Student: The target is endoribonuclease YbeY, from candidate-phyla bacteria. This site mixes greasy phenylalanines and methionines with charged and polar groups. How can a minibinder cover the first kind without stranding the second away from water?

The target sequence is: MKVNIFNQSDYASVDKKRINSLIRKVVKGEGFQLANLNIVITDNNYLKKLNKMFFKKNRPTNVISFNMDEVCEIYVSRDKVKDTKDLYYYIIHGLLHIIGYDHRNKEEVKIMENKCLKYLEYIK

The starting binder is: MDYEKEVKEVVDFVAENKDKMTEEELNAATAKRLAELIKKAGFKHKKELARIISEQVKAIDPENEAFRDLVPIFILLAGFPPVGAPSV

This is the structural model for those sequences.
Amino acid sequence: MKVNIFNQSDYASVDKKRINSLIRKVVKGEGFQLANLNIVITDNNYLKKLNKMFFKKNRPTNVISFNMDEVCEIYVSRDKVKDTKDLYYYIIHGLLHIIGYDHRNKEEVKIMENKCLKYLEYIK
Amino acid sequence: MDYEKEVKEVVDFVAENKDKMTEEELNAATAKRLAELIKKAGFKHKKELARIISEQVKAIDPENEAFRDLVPIFILLAGFPPVGAPSV
Repeated sequence: MKVNIFNQSDYASVDKKRINSLIRKVVKGEGFQLANLNIVITDNNYLKKLNKMFFKKNRPTNVISFNMDEVCEIYVSRDKVKDTKDLYYYIIHGLLHIIGYDHRNKEEVKIMENKCLKYLEYIK
Repeated sequence: MDYEKEVKEVVDFVAENKDKMTEEELNAATAKRLAELIKKAGFKHKKELARIISEQVKAIDPENEAFRDLVPIFILLAGFPPVGAPSV
């Protein structure tokens, strides 16, 4: 599994090694196979553009993910990140969507939230 | 078909024209070229194209705004649904 982290923002230096460890923990914990993952740290302006392009919503969002099978991408807005815990939460959230989790009803919301918090605890 | 070469030609087009066009004009011309590439390769190969495009774009300079939209435009044209947004 190859993980690339690209900082397309002026956000302070990210701990790429810790993010890589987090991603591998989630993938192993879920029994998921992932060949290539690109994480792009960007801003509200760009996430707003993507949100409009793909969802016809003219507002920023925290994270947008794409599953293209051989490669997956997670776009995260630095403007929504107050500390590294927020960054890790959005990465986990985006990754769980790639794996196949969603939040279409109350039960799915609960499962996804619990998994995000679980994996966030491992980073500490 | 040499997908590496075909993708590189689109990437080179963006590099050569980024200072000669508006962002809107560049994205429209790039989208046309990507659509032709997808048609030529066939939709059965879109996953391999996705890998190659992502690799070549990210390798150039991930902070270069001129290449920022190339992958998302390809995703849209190839019909990959996004995940991690409100479900319909």

Tutor: We can compare each design with the best so far, the baseline. All structures and binding effects here, however believable, are computed rather than measured.

Student: What does Asn27Tyr do? This asparagine, in binder helix 2, only grazes target Lys49.

Tutor: Computed binding holds level. Tyrosine brushes target Lys49 and Met53, probably too lightly to matter.

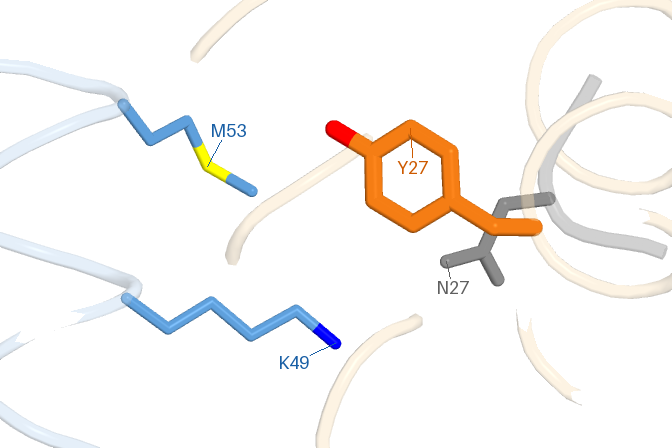
Asn27Tyr near target Lys49 and Met53, with the old side chain gray, the new one orange and target residues blue. Here and below, any dashes link polar atoms that lie close in one sampled model; some don't hold up in repeat predictions, and the text doesn't count them.

Student: And Ser87Asp, where the serine in the binder's tail loop has no lasting contact?

Tutor: It is predicted to be tolerated, without gain. Aspartate just reaches target His103.

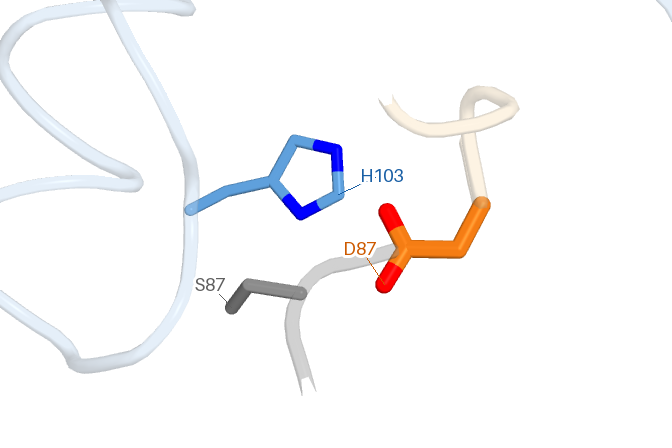
Ser87Asp near target His103, with the old binder laid onto the new pose.

Student: What about Glu65Pro with Val83Ala? Binder Glu65, in helix 4, has no steady partner. Val83, in the tail, lies against target Ser65, Phe66, His97 and Ile98, with a backbone-to-backbone hydrogen bond to that serine.

Tutor: The pair is predicted to improve binding and becomes the baseline. Proline makes no steady contact, while alanine keeps everything except Phe66. The backbones of binder Ala85, Ser87 and Val88 gain hydrogen bonds to target Asp102, Thr61 and Asn62, respectively. A smaller side chain may let the tail settle, or proline may stiffen its helix's start, but neither swap can be credited alone.

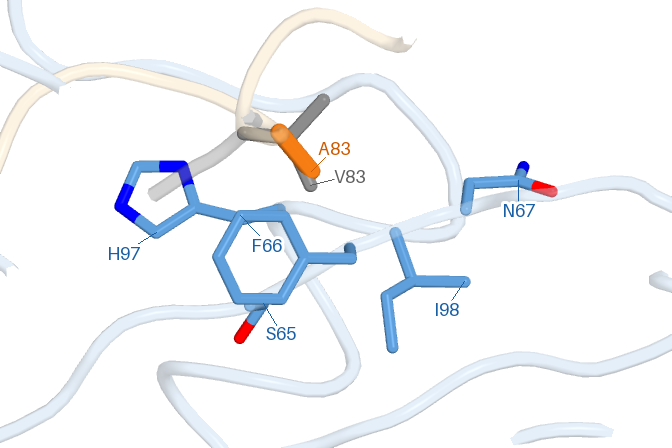
Val83Ala among target Ser65, Phe66, His97 and Ile98.

Student: Binder Ser87 now bonds to target Thr61 through its backbone. What happens with Ser87Ala?

Tutor: Computed binding hardly moves. That bond needs no side chain and survives, though binder Val88 loses its bond to target Asn62.

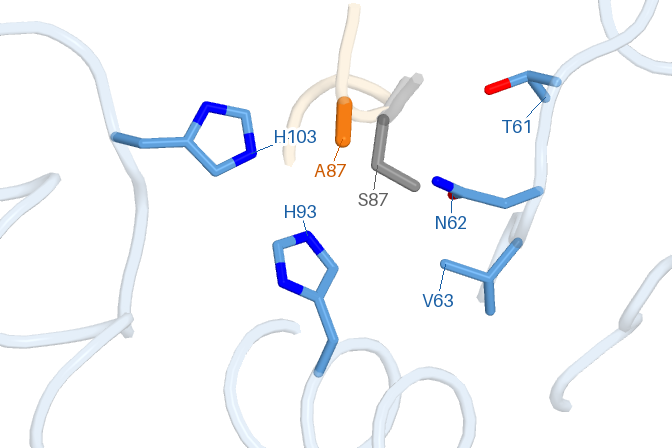
Ser87Ala beside target Thr61, Asn62 and Val63.

Student: How about Lys58Ile in helix 3? The lysine rests against target Asn4 and Phe6, close to target Lys2.

Tutor: This is predicted to boost binding greatly, and the baseline takes it on. Isoleucine keeps the Phe6 contact, and binder Glu63 gains contacts with target Phe6 and Gln8, although binder Arg68 loses a backbone bond to target Tyr46. The swap likely removes repulsion between positive charges while giving the aromatic ring a nonpolar neighbor.

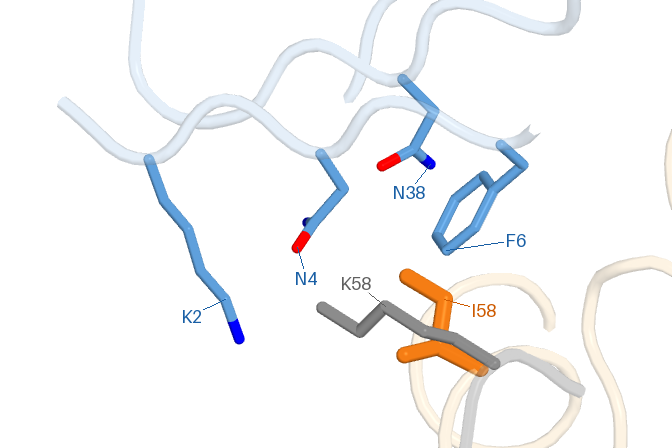
Lys58Ile with target Lys2, Asn4, Phe6 and Asn38.

Student: Pro62, in the binder loop after helix 3, also leans on target Phe6. What does Pro62Gly do?

Tutor: It is computed to be neutral. Glycine only skims the ring, and binder Glu63 sits less snugly against target Gln8, so the proline's contact seems dispensable.

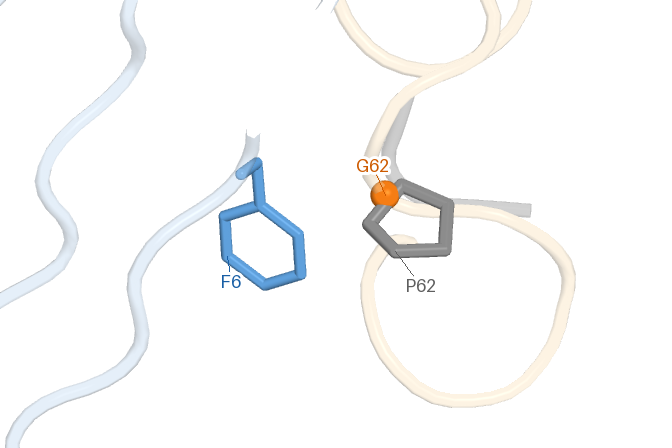
Pro62Gly beside target Phe6.

Student: And Ile58Val with Arg68Glu? Binder Ile58 touches target Phe6, while Arg68, in helix 4, lies along target Val40 and Tyr75 and forms a salt bridge with target Glu73.

Tutor: Computed binding goes down sharply. The binder cannot be placed reliably, so there are no new contacts to read. Glutamate could repel Glu73, and valine could cover Phe6 less well, but their effects cannot be separated.

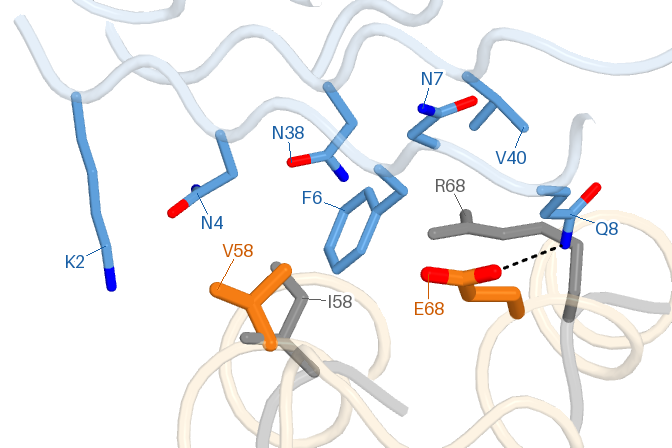
Arg68Glu and Ile58Val, with target residues including Asn4, Phe6, Asn38 and Val40.

Student: What of Glu63Arg? This loop glutamate contacts target Phe6, Asn7 and Gln8, bonding to the Asn7 backbone and, through its own backbone, to Gln8.

Tutor: It is predicted to impair binding. Arginine retains only a faint touch on Asn7. Binder Arg68 also leaves target Val40, Glu73 and Tyr75 and regains its bond to Tyr46, suggesting that the longer, positive side chain unsettles the neighborhood.

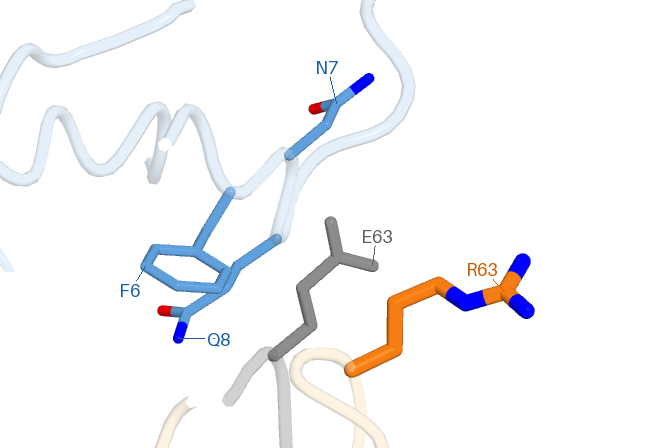
Glu63Arg near target Phe6, Asn7 and Gln8.

Student: Suppose Lys47Leu comes with Pro82Gly. The lysine, in helix 3, forms a salt bridge with target Asp69, and the tail proline nestles among target Phe54, Phe55 and Phe66.

Tutor: That design is computed to be strongly unfavorable. Leucine touches Asp69 but cannot pair with its charge, glycine only brushes target Phe55, Ser65 and Phe66, and nearby tail contacts rearrange. Either loss could contribute.

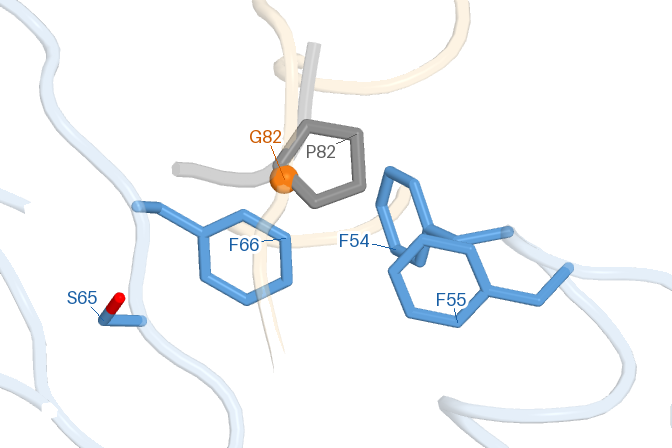
Pro82Gly with target Phe54, Phe55, Ser65 and Phe66.

Student: Binder Glu23, in helix 2, has a salt bridge to target Lys49. How does Glu23Phe fare?

Tutor: Computed binding is about the same. Phenylalanine finds no stable contact, so the bridge apparently adds little, as is common for exposed ion pairs.

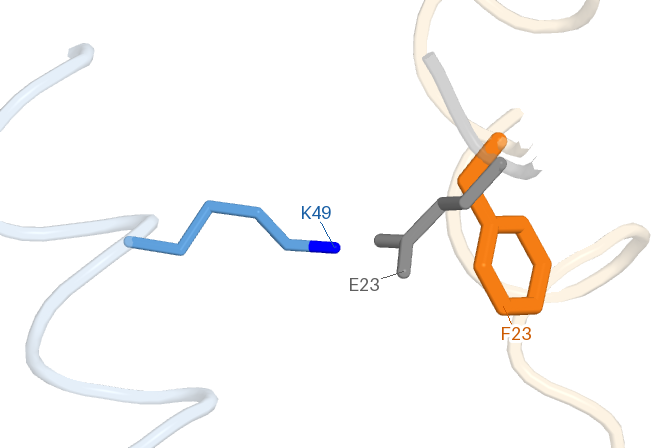
Glu23Phe near target Lys49.

Student: And Glu48Leu in helix 3, where the glutamate just grazes target Glu70?

Tutor: The swap is predicted to be tolerated, leaving the baseline in place. Leucine's touch is equally light, suggesting a peripheral position.

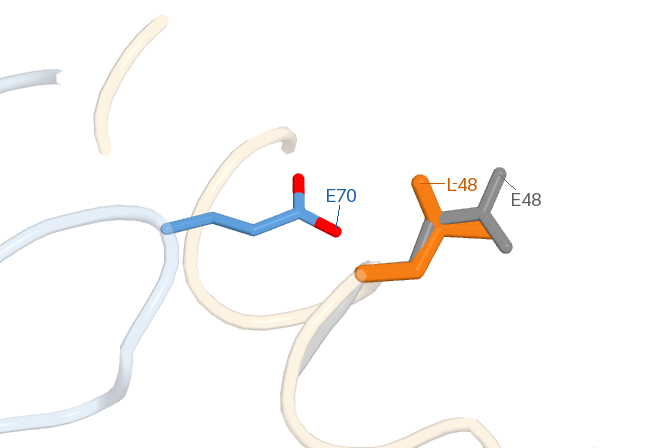
Glu48Leu near target Glu70.

Student: What does Lys47Ser do, at the lysine paired with target Asp69?

Tutor: It is predicted to diminish binding. Serine hydrogen-bonds to Asp69 and also touches target Glu70, but a neutral hydroxyl seems a poor substitute for a positive charge beside these acids.

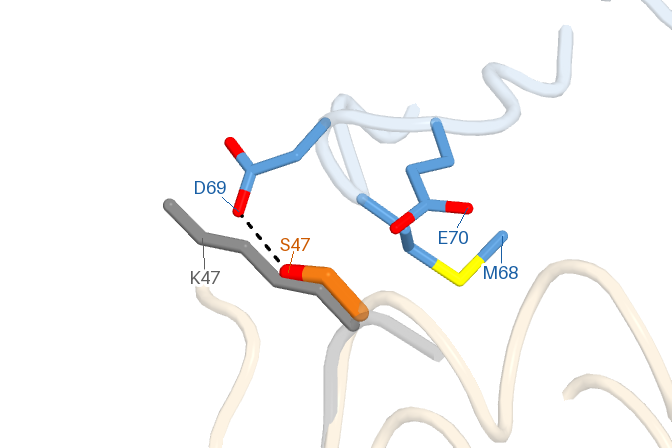
Lys47Ser with target Met68, Asp69 and Glu70.

Student: One turn along, binder Arg51 makes a salt bridge with target Glu70. What about Arg51Gln?

Tutor: There is little change in computed binding. Glutamine lightly meets target Asn36, Glu70 and Val71. The contacts don't explain why this bridge is easier to spare than its neighbor.

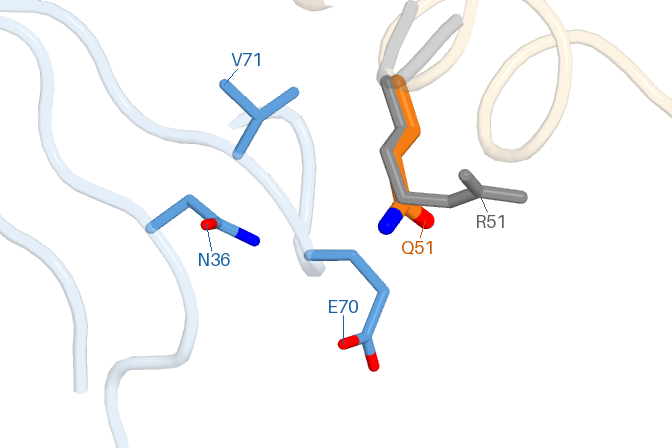
Arg51Gln near target Asn36, Glu70 and Val71.

Student: And Ser54Asn with Ser87Lys? Binder Ser54, in helix 3, hydrogen-bonds to target Asn38, while Ser87 now only skims target Thr61, Asn62 and Val63.

Tutor: Together they are computed to be unfavorable. Asparagine keeps the bond and adds contact with target Val71, and lysine's backbone bonds to Thr61. However, binder Glu63 loses target Asn7, and binder Arg51 fits less closely against target Glu70. Extra bulk might nudge helix 3, though the lysine could also be responsible.

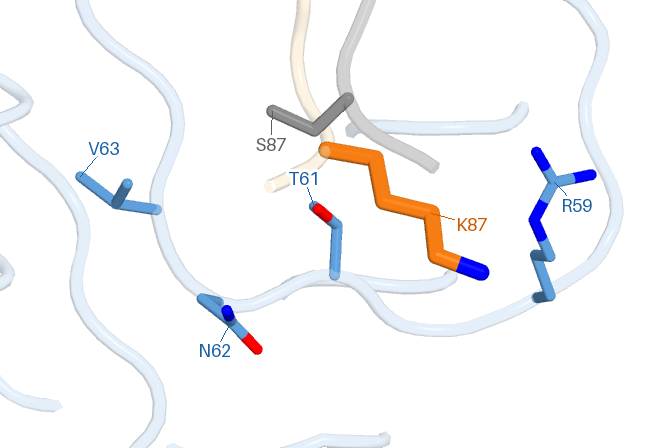
Ser87Lys with target Arg59, Thr61, Asn62 and Val63.

Student: What happens with Pro82Leu alone, where proline meets target Phe54, Phe55 and Phe66?

Tutor: It is predicted to be very damaging. Leucine still reaches Phe54 and Phe55 but misses Phe66. Being nonpolar is apparently not enough: proline's compact ring and restricted backbone probably shape the loop to this patch, which would fit the glycine design too.

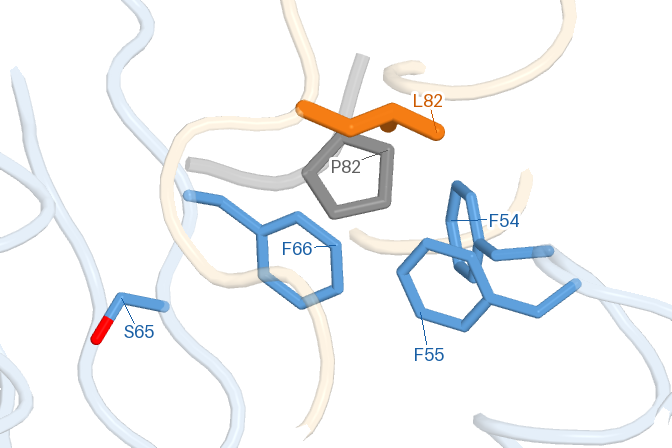
Pro82Leu with target Phe54, Phe55, Ser65 and Phe66.

Student: How about Val71Ile in binder helix 4, where valine lies against target Glu73?

Tutor: Computed binding stays much as it is. Isoleucine holds the same contact while some packing elsewhere slips, and its extra carbon finds no new partner.

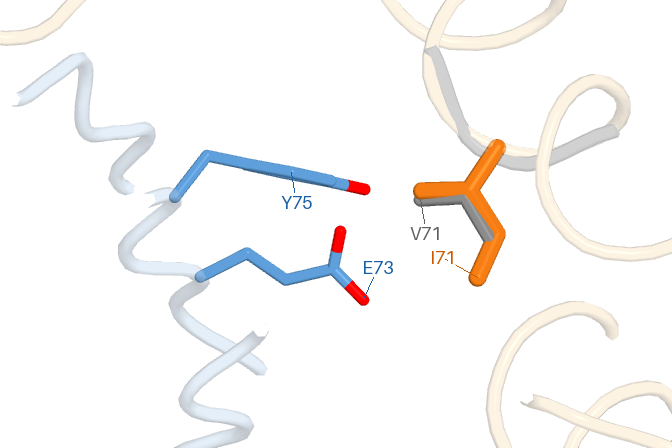
Val71Ile beside target Glu73 and Tyr75.

Student: And Glu48Phe with Phe80Asp? Binder Glu48 brushes target Glu70, and Phe80, in the tail loop, rests on target Met68.

Tutor: This design is predicted to impair binding severely, and no trustworthy arrangement of the complex emerges. Putting a charge against methionine is the likelier cause, since position 48 accepts leucine, but neither swap appears alone.

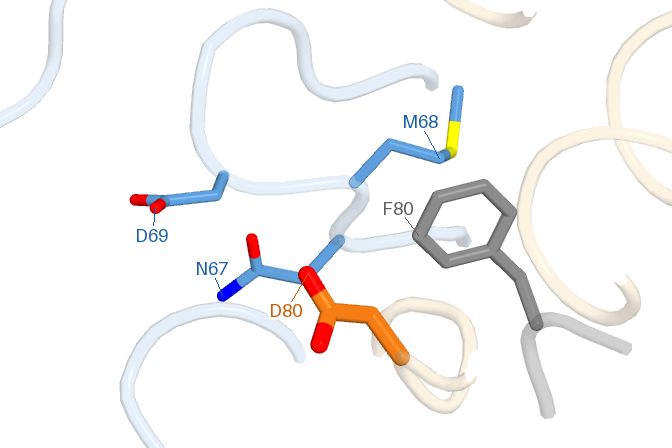
Phe80Asp near target Asn67, Met68 and Asp69, with the variant laid onto the earlier design's pose.

Student: What about Glu63Asp with Ser87Asn? The glutamate engages target Phe6, Asn7 and Gln8, and the serine grazes target Thr61, Asn62 and Val63.

Tutor: The pair is predicted to be tolerated, with no advantage. Aspartate hydrogen-bonds to Gln8, and asparagine to Asn62 and the Val63 backbone. Keeping an acid at position 63 may suffice, unless the new tail bonds are masking a loss.

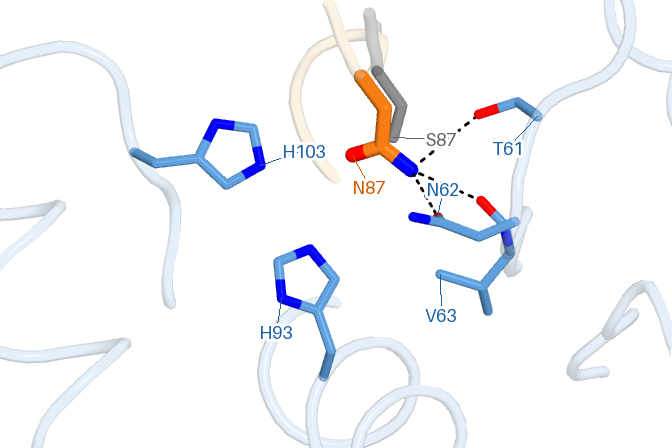
Ser87Asn beside target Thr61, Asn62 and Val63.

Student: Which design comes out best overall?

Tutor: The one carrying Glu65Pro, Val83Ala and Lys58Ile. Its computed binding is far better than the start's, and its interface is confidently predicted.

Its sequence is: MDYEKEVKEVVDFVAENKDKMTEEELNAATAKRLAELIKKAGFKHKKELARIISEQVIAIDPENPAFRDLVPIFILLAGFPPAGAPSV

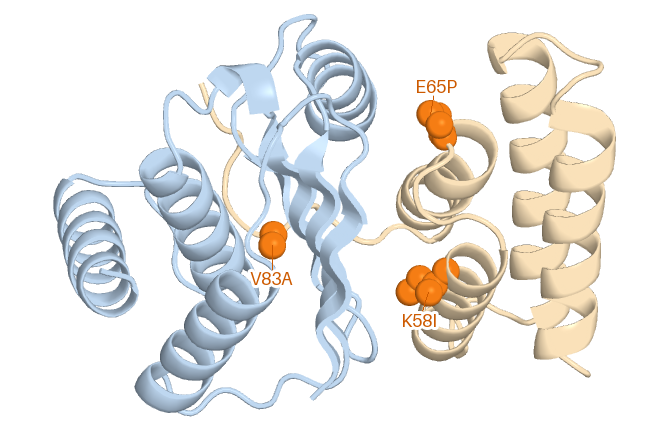
The final complex, with the target pale blue, the binder pale orange and side chains that differ from the start as orange spheres.

Student: So what does this target want from a binder?

Tutor: The predictions favor well-fitted nonpolar groups on its greasy surfaces: binder Ile58 on target Phe6, binder Pro82 among target Phe54, Phe55 and Phe66, and probably binder Phe80 on target Met68. Binder Pro72, Ile75 and Leu76 add to that cover, though no swap tests them. Around it, they favor positive binder Lys47 against target Asp69, an acid at binder position 63, and possibly binder Arg68 against target Glu73. Small residues at binder positions 54 and 83 also seem to suit, on the evidence of paired swaps only.

Binder positions 23, 27, 48, 51, 62, 71 and 87 each accept at least one swap without predicted gain. The predictions argue against positive charge at binder positions 58 and 63, losing the charge at 47, replacing the proline at 82, and probably acids at 68 and 80.